Mutations in a minibinder against a Mycoplasmatota eL8-family protein

Target, a ribosomal protein eL8/eL30/eS12/Gadd45 domain-containing protein from Mycoplasmatota: MKNKENILNVLGLSYRARKLVTGYDPVLRVLRANKVDLVFIASDASDRTKDTFSKKCFFYNVPVNYSFNCDELSNSLGKKLVKIVAVCDKGFYSVINKLIEVN

Starting design, an 85-residue minibinder: NEEEERLVELIRRVSADGRVIERRIRSKRGLKFAAIFNAILEAKKELDRRLDYDVTVRYSDSDEPLYKLVLKLRNGLITVYRAKQ

This is the structural model for those sequences.
């Protein structure tokens, strides 16, 4: 089974547990507060959005994944137009990171 | 008009061969991460997707990096970390 599906399932669980933050301004706020362990930027997000969040994540030393498009992220959360997702829980981050690194 | 050339250099972290994969970026105003990411994707055919790469982004006429990153390509996924100093 492809690890992308497993990661998306964990994002869904994290969202229901209120451990994800989505949206442009809310994600910037939690990045500035040093509360973020991992960010997903949609692969089809605009160049401006990718640049803004990639630079912020670099500044705050937060890893960034670019491998999911807007539809994949949105469907995993049961939402529309999700382009930026912040994982704000070390436990969920640990699970996601293992799925990124396995094999 | 002011175009600046930058190099994106990728070095396999777990390979003994020491080869540097190089891509060139030309831009007029500042370096956007989208351009860095696109240069990495263009190099993708040369990358072993089960390895980590050290990535250095620098002006072509300078040895000082603008960005030092770690690229993970595991499981067909692209994840970027800031490299430690």
């Amino acid at each position: 089974m492809k690890n992308k599906e497993n990661i998306l399932n964990v994002l869904g669980l994290s969202y229901r547990a209120r451990k994800l933050v989505t949206g442009y301004d809310p994600v910037l706020r939690v990045l500035r507060a040093n509360k973020v362990d991992l960010v997903f930027i949609a692969s089809d997000a605009s160049d401006r959005t990718k640049d803004t969040f990639s630079k912020k994540c670099f500044f705050y030393n937060v890893p960034v994944n670019y491998s999911f498009n807007c539809d994949e992220l949105s469907n995993s959360l049961g939402k529309k137009l999700v382009k930026i997702v912040a994982v704000c829980d070390k436990g969920f981050y640990s699970v996601i990171n293992k799925l990124i690194e396995v094999n | 008009n002011e175009e600046e050339e930058r190099l994106v250099e990728l070095i396999r972290r777990v390979s003994a061969d020491g080869r540097v994969i190089e891509r060139r970026i030309r831009s007029k105003r500042g370096l956007k991460f989208a351009a860095i990411f696109n240069a990495i994707l263009e190099a993708k055919k040369e990358l072993d997707r089960r390895l980590d790469y050290d990535v250095t982004v620098r002006y072509s006429d300078s040895d000082e990096p603008l960005y030092k990153l770690v690229l993970k390509l595991r499981n067909g996924l692209i994840t970027v970390y800031r490299a430690k100093q």

In the starting model, binder strand 5 paired with the target loop spanning Val64 to Ser67. Binder helix 1 lay against target Asp51, Ser54 and Lys55, while strand 4 reached target Phe58 and Glu101. All structures and binding effects were computed rather than measured, and they may be mistaken. Mutations refer to binder positions and were made on the working design, the best obtained up to that point.

Trial 1 tested R74E/I78G/Y81M/R82V, which was predicted to hurt binding badly. The variant could not be placed reliably, so the starting design remained the working design. Glu74 would put an acid beside target Glu101, and flexible Gly78 might loosen the strand pairing with target Tyr66. The substitutions at 81 and 82 also removed side chains able to form hydrogen bonds.

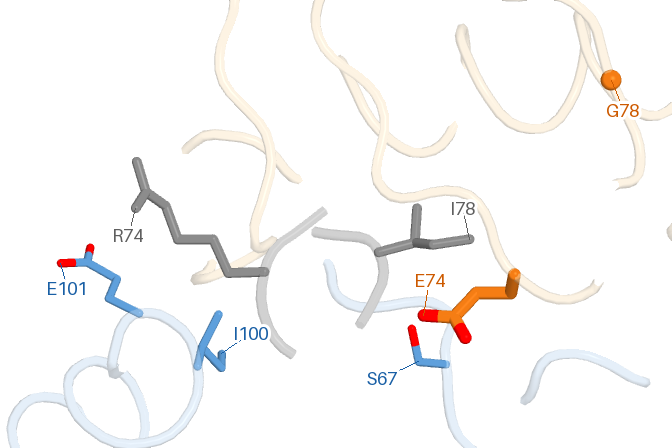
I78G and R74E overlaid on the earlier pose near target Ser67, Ile100 and Glu101, with old side chains gray, new ones orange and target residues blue. Dashes in these pictures mark polar contacts in a single prediction; the discussion ignores those that don't recur across predictions.

Trial 2 evaluated K32N/L69Y/R74K/I78K, giving a much looser predicted binder, again with no dependable model of the complex. Binder Ile78 had bonded to the target through its backbone, which lysine retains, so any harm there was probably indirect, perhaps through the loss of a branched residue that favors strands.

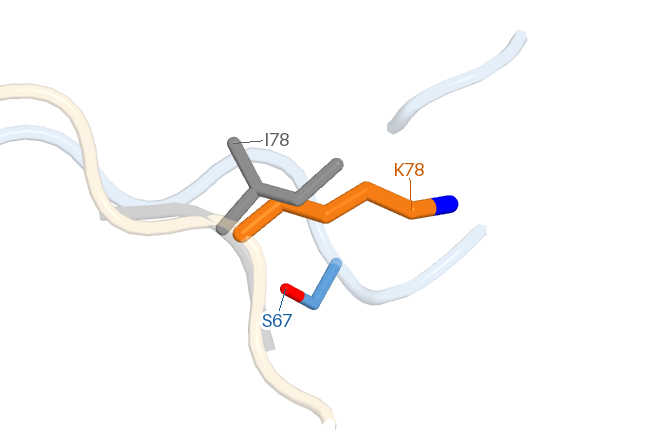
I78K beside target Ser67.

In trial 3, the modelled grip of L7I/F37D was tighter than before, and it became the working design. Position 7 made no lasting target contact. In helix 1, Asp37 gave up the contact of Phe37 with target Tyr66 and sat near the like-charged target Asp47, neither an obvious benefit. However, binder Ile40 now met Tyr66, and binder Arg50 formed a salt bridge and a hydrogen bond with target Glu101, displacing binder Lys72 as its salt-bridge partner. The gain may have come from this rearrangement.

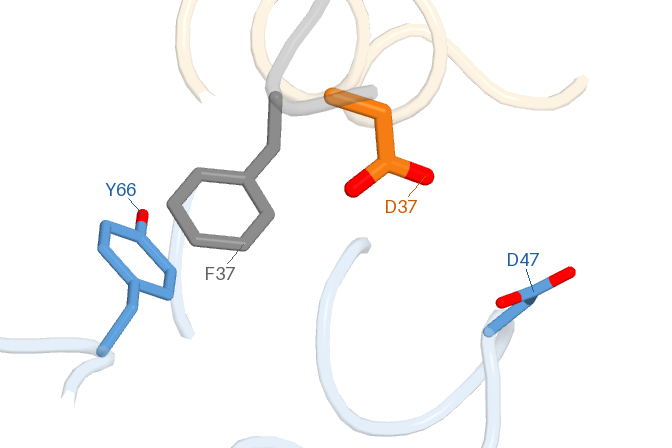
F37D with target Asp47 and Tyr66.

In trial 4, L41M/L69R was strongly detrimental to predicted binding and was discarded. Binder Met41 reached target Lys50 and Tyr66, while Arg69 stayed against target Phe58 and added a hydrogen bond to Ser54. These additions apparently did not compensate for losing the newly acquired contacts of binder Ile40 and Arg50.

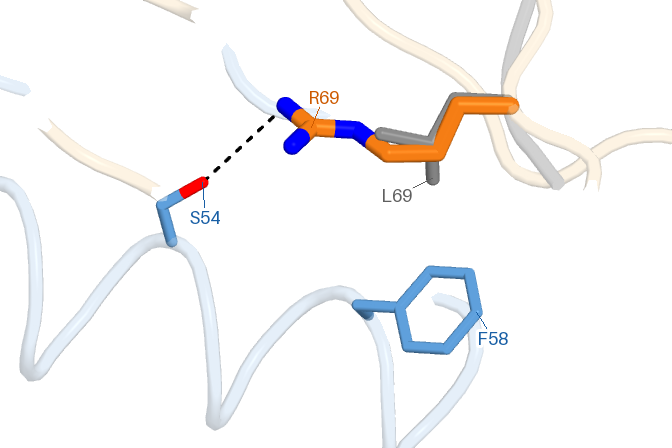
L69R with target Ser54 and Phe58.

According to the prediction for trial 5, D37E/R50S/G76P/Y81I made the binder far worse at holding the target, and it was dropped. No trustworthy placement emerged. Serine at binder position 50 could not reproduce the salt bridge to target Glu101, and Pro76 may have strained the loop leading into strand 5.

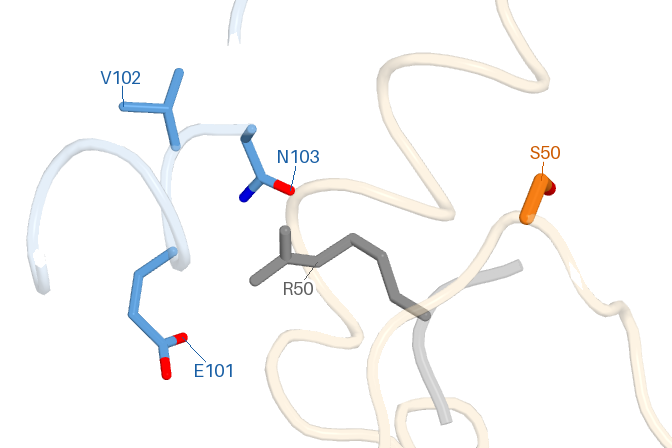
R50S overlaid on the earlier pose near target Glu101, Val102 and Asn103.

In trial 6, K32F/K68R/L77M/R82P was predicted to strengthen binding, and it became the working design. Binder Phe32 kept the backbone hydrogen bond to target Asp51 and laid its ring against Ser54, Lys55 and Phe58. Binder Met77 retained the contacts of leucine with target Lys4, Ser67, Phe68 and Ile100 and also reached Ile7. Binder Pro82 traded hydrogen bonds to the target backbone for contact with Phe58 and Asn61, Arg68 only grazed Phe58, and binder Ile36 joined target Tyr66. Broader nonpolar contact was a plausible cause, although no single mutation could be credited.

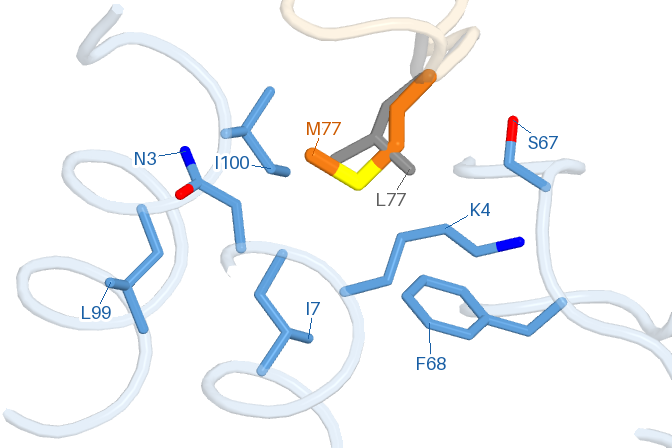
L77M among target residues including Lys4, Ile7, Ser67, Phe68 and Ile100.

Trial 7 examined L31M/F32L/R68Y/R74H, which hurt predicted binding severely and was rejected. Binder Leu32 no longer reached target Ser54, and the shorter, mostly neutral His74 lost the salt bridge to target Glu101. Binder Ile36 and Ile40 also left target Tyr66. New contacts from binder Met31 to target Asp47 and Asp51 seemed insufficient in return.

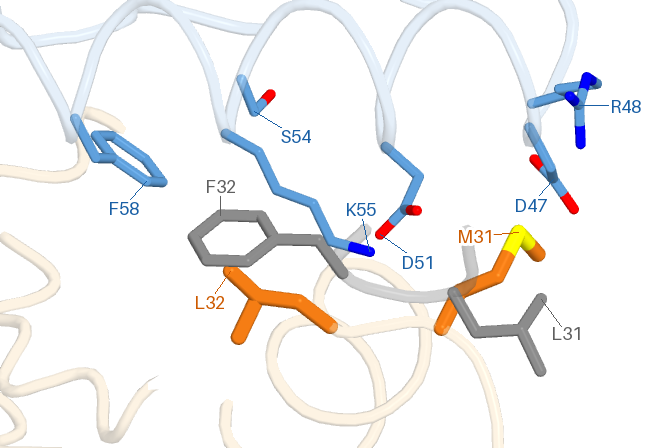
F32L and L31M near target Asp47, Asp51, Ser54, Lys55 and Phe58.

Trial 8 evaluated L31I/F32L/R50K/R68L, a much looser binder than the working design in the model. Binder Leu32 again missed target Ser54, and both helix isoleucines again left target Tyr66. Lysine at binder position 50 kept the positive charge but did not hold target Glu101, suggesting that the reach and hydrogen-bonding capacity of arginine mattered.

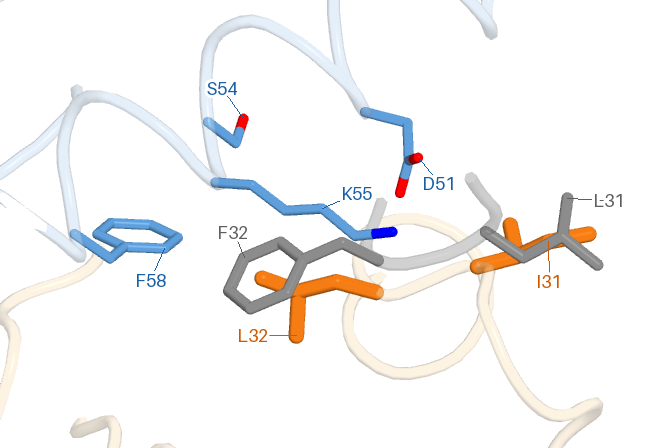
F32L and L31I near target Asp51, Ser54, Lys55 and Phe58.

In trial 9, the predicted grip of L31I/F33Q/R50A/V80I was far looser, and it was set aside. Binder Gln33 stayed against target Lys50 and Asp51 but lost the aromatic contact with Tyr66, while Ala50 could not engage target Glu101. Binder Ile80 preserved the strand pairing and reached target Phe58, evidently too little to offset the losses.

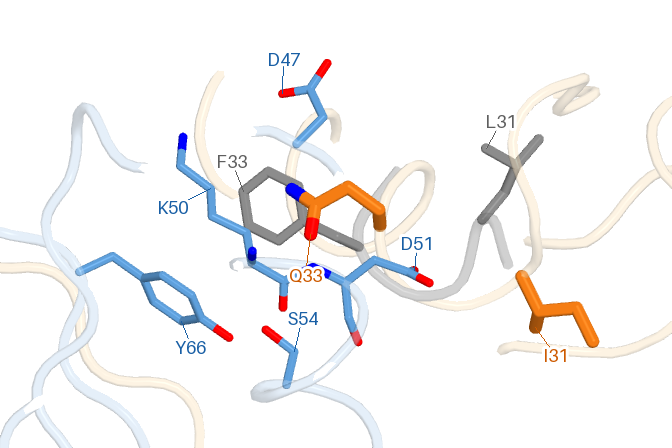
F33Q and L31I near target Asp47, Lys50, Asp51, Ser54 and Tyr66.

In trial 10, F32V/G76S was detrimental to computed binding and was not kept. The smaller binder Val32 still touched target Lys55 and Phe58 but not Ser54. Binder Ser76 made no persistent contact, and Ile78 lost its backbone hydrogen bond to target Asn65. Either reduced coverage at 32 or a stiffer loop at 76 could have been responsible.

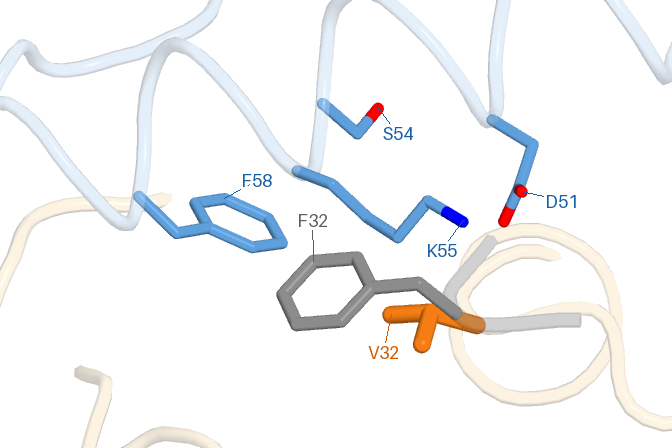
F32V with target Asp51, Ser54, Lys55 and Phe58.

According to the prediction for trial 11, F32E/R68K/V80I/P82R made the binder worse at holding the target, so the working design stood. Binder Glu32 formed a salt bridge with target Lys55, but it lay close to the acidic Asp51 and lacked the ring's nonpolar contacts. Binder Arg82 regained its hydrogen bonds to the target backbone, while Ile36 and Ile40 lost target Tyr66. Polar gains appeared to be a poor exchange here.

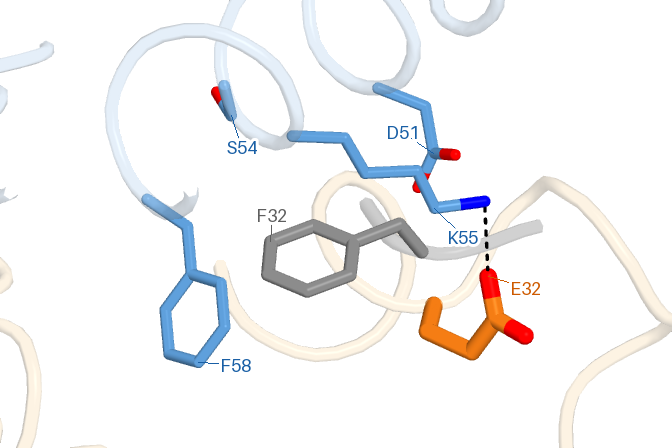
F32E with target Asp51, Ser54, Lys55 and Phe58.

In trial 12, R12L/G30S/F32P/M77L was predicted to weaken binding and was discarded. Binder Pro32, which has no backbone NH, lost the hydrogen bond to target Asp51 and merely brushed that residue. Binder Phe33 shifted away from target Lys50 and Tyr66, and Leu77 fell short of target Ile7. Neither Leu12 nor Ser30 maintained contact with the target.

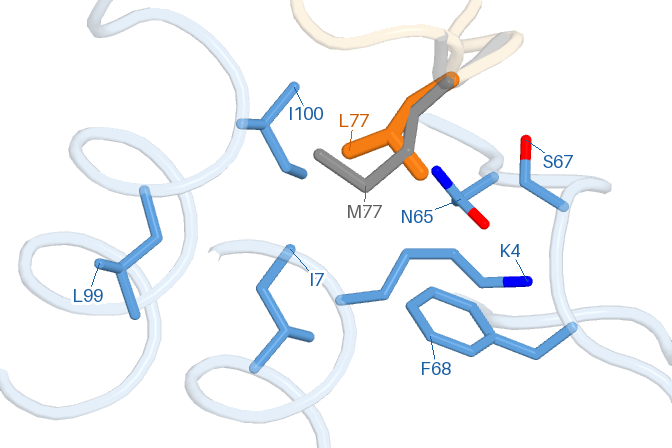
M77L among target residues including Lys4, Ile7, Ser67, Phe68 and Ile100.

Trial 13 tested G30L/L31R/V80M/P82W, which hurt modelled binding and was not adopted. Binder Met80 added contacts with target Phe58 and Val64, and Trp82 touched the same residues as proline had. Positions 30 and 31 stayed peripheral. Binder Ile78 lost its hydrogen bond to target Asn65, perhaps because the added bulk disturbed the strand, but the contacts did not clearly explain the result.

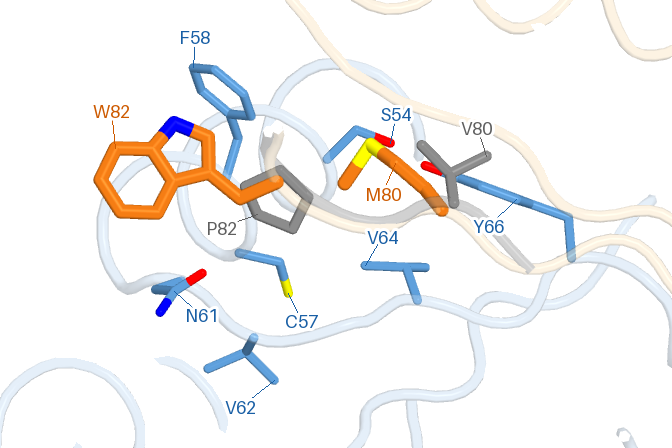
V80M and P82W near target residues including Phe58, Asn61, Val64 and Tyr66.

Trial 14 evaluated S60P/L69R, a looser predicted binder than the working design. Binder Pro60 had no stable target contact. Binder Arg69 remained against target Phe58 and bonded to its backbone, while Pro82 left Phe58 and Ile78 lost its bond to target Asn65. As in trial 4, arginine at 69 added a hydrogen bond while contacts were lost elsewhere, suggesting that leucine suited this aromatic patch better.

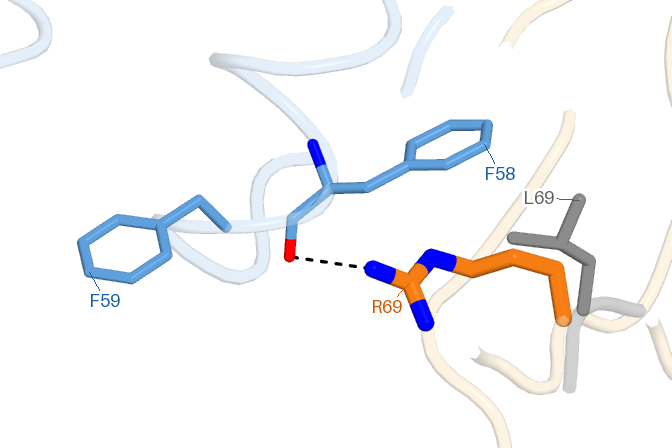
L69R with target Phe58 and Phe59.

In trial 15, the computed grip of I40N/Y67S was much looser, and the pair was rejected. Binder Asn40 no longer engaged target Tyr66, and serine at binder position 67 only skimmed target Phe58. Each mutation replaced a larger hydrophobic surface with a small polar group, probably leaving both target rings less well covered.

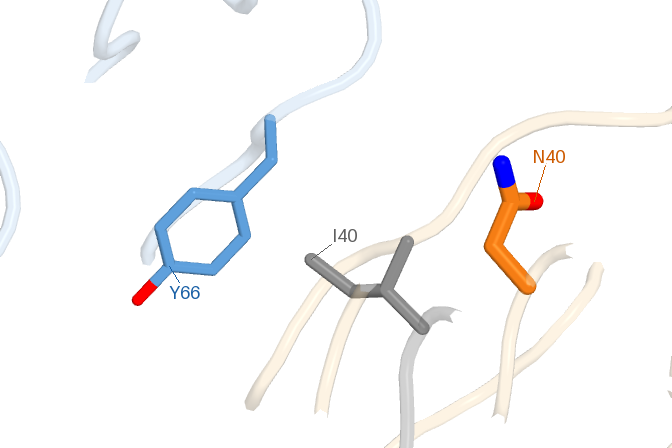
I40N beside target Tyr66.

In trial 16, F33H/N75Y was strongly detrimental to predicted binding and was not retained. Binder His33 kept the backbone bond to target Asp51 but, like glutamine, lost Tyr66. Binder Tyr75 touched target Asn103 in place of the hydrogen bonds that asparagine had made to the backbone of Ile100 and Val102. Either loss could have contributed.

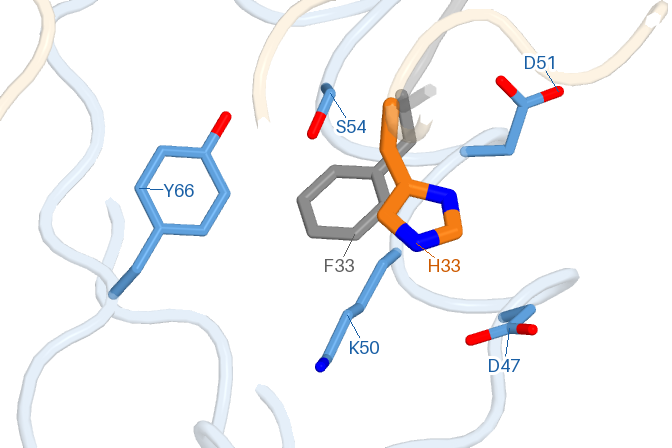
F33H with target Asp47, Lys50, Asp51, Ser54 and Tyr66.

The best design overall came from trial 6 and carried L7I/K32F/F37D/K68R/L77M/R82P. It was predicted to bind far better than the starting design, and its interface was modelled with confidence.

Final sequence: NEEEERIVELIRRVSADGRVIERRIRSKRGLFFAAIDNAILEAKKELDRRLDYDVTVRYSDSDEPLYRLVLKLRNGMITVYPAKQ

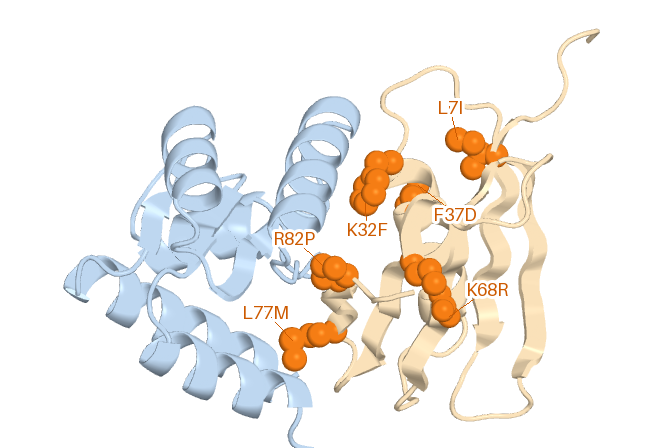
The final complex, with the target pale blue, the binder pale orange and side chains that differ from the start shown as orange spheres.

Because mutations were always combined, the preferences at individual positions remained inferences. The predictions favored an intact backbone pairing between binder residues 78 to 80 and target Val64 to Ser67, with hydrophobic cover over two target rings. Target Tyr66 was best served by binder Phe33, Ile36, Ile40 and Val80, and target Phe58 by binder Phe32, Tyr67, Leu69 and Pro82. Binder position 77 suited a long nonpolar side chain such as methionine, reaching target Ile7, Phe68 and Ile100. Near the target's C terminus, the predictions favored arginines at binder positions 50 and 74 for target Glu101, and a compact hydrogen-bond donor, Asn75, for the neighboring backbone. They disfavored variants with smaller or charged replacements for Phe32, polar residues at 33, 40, 67 or 69, glycine or lysine at 78, or substitution of either arginine, even by lysine.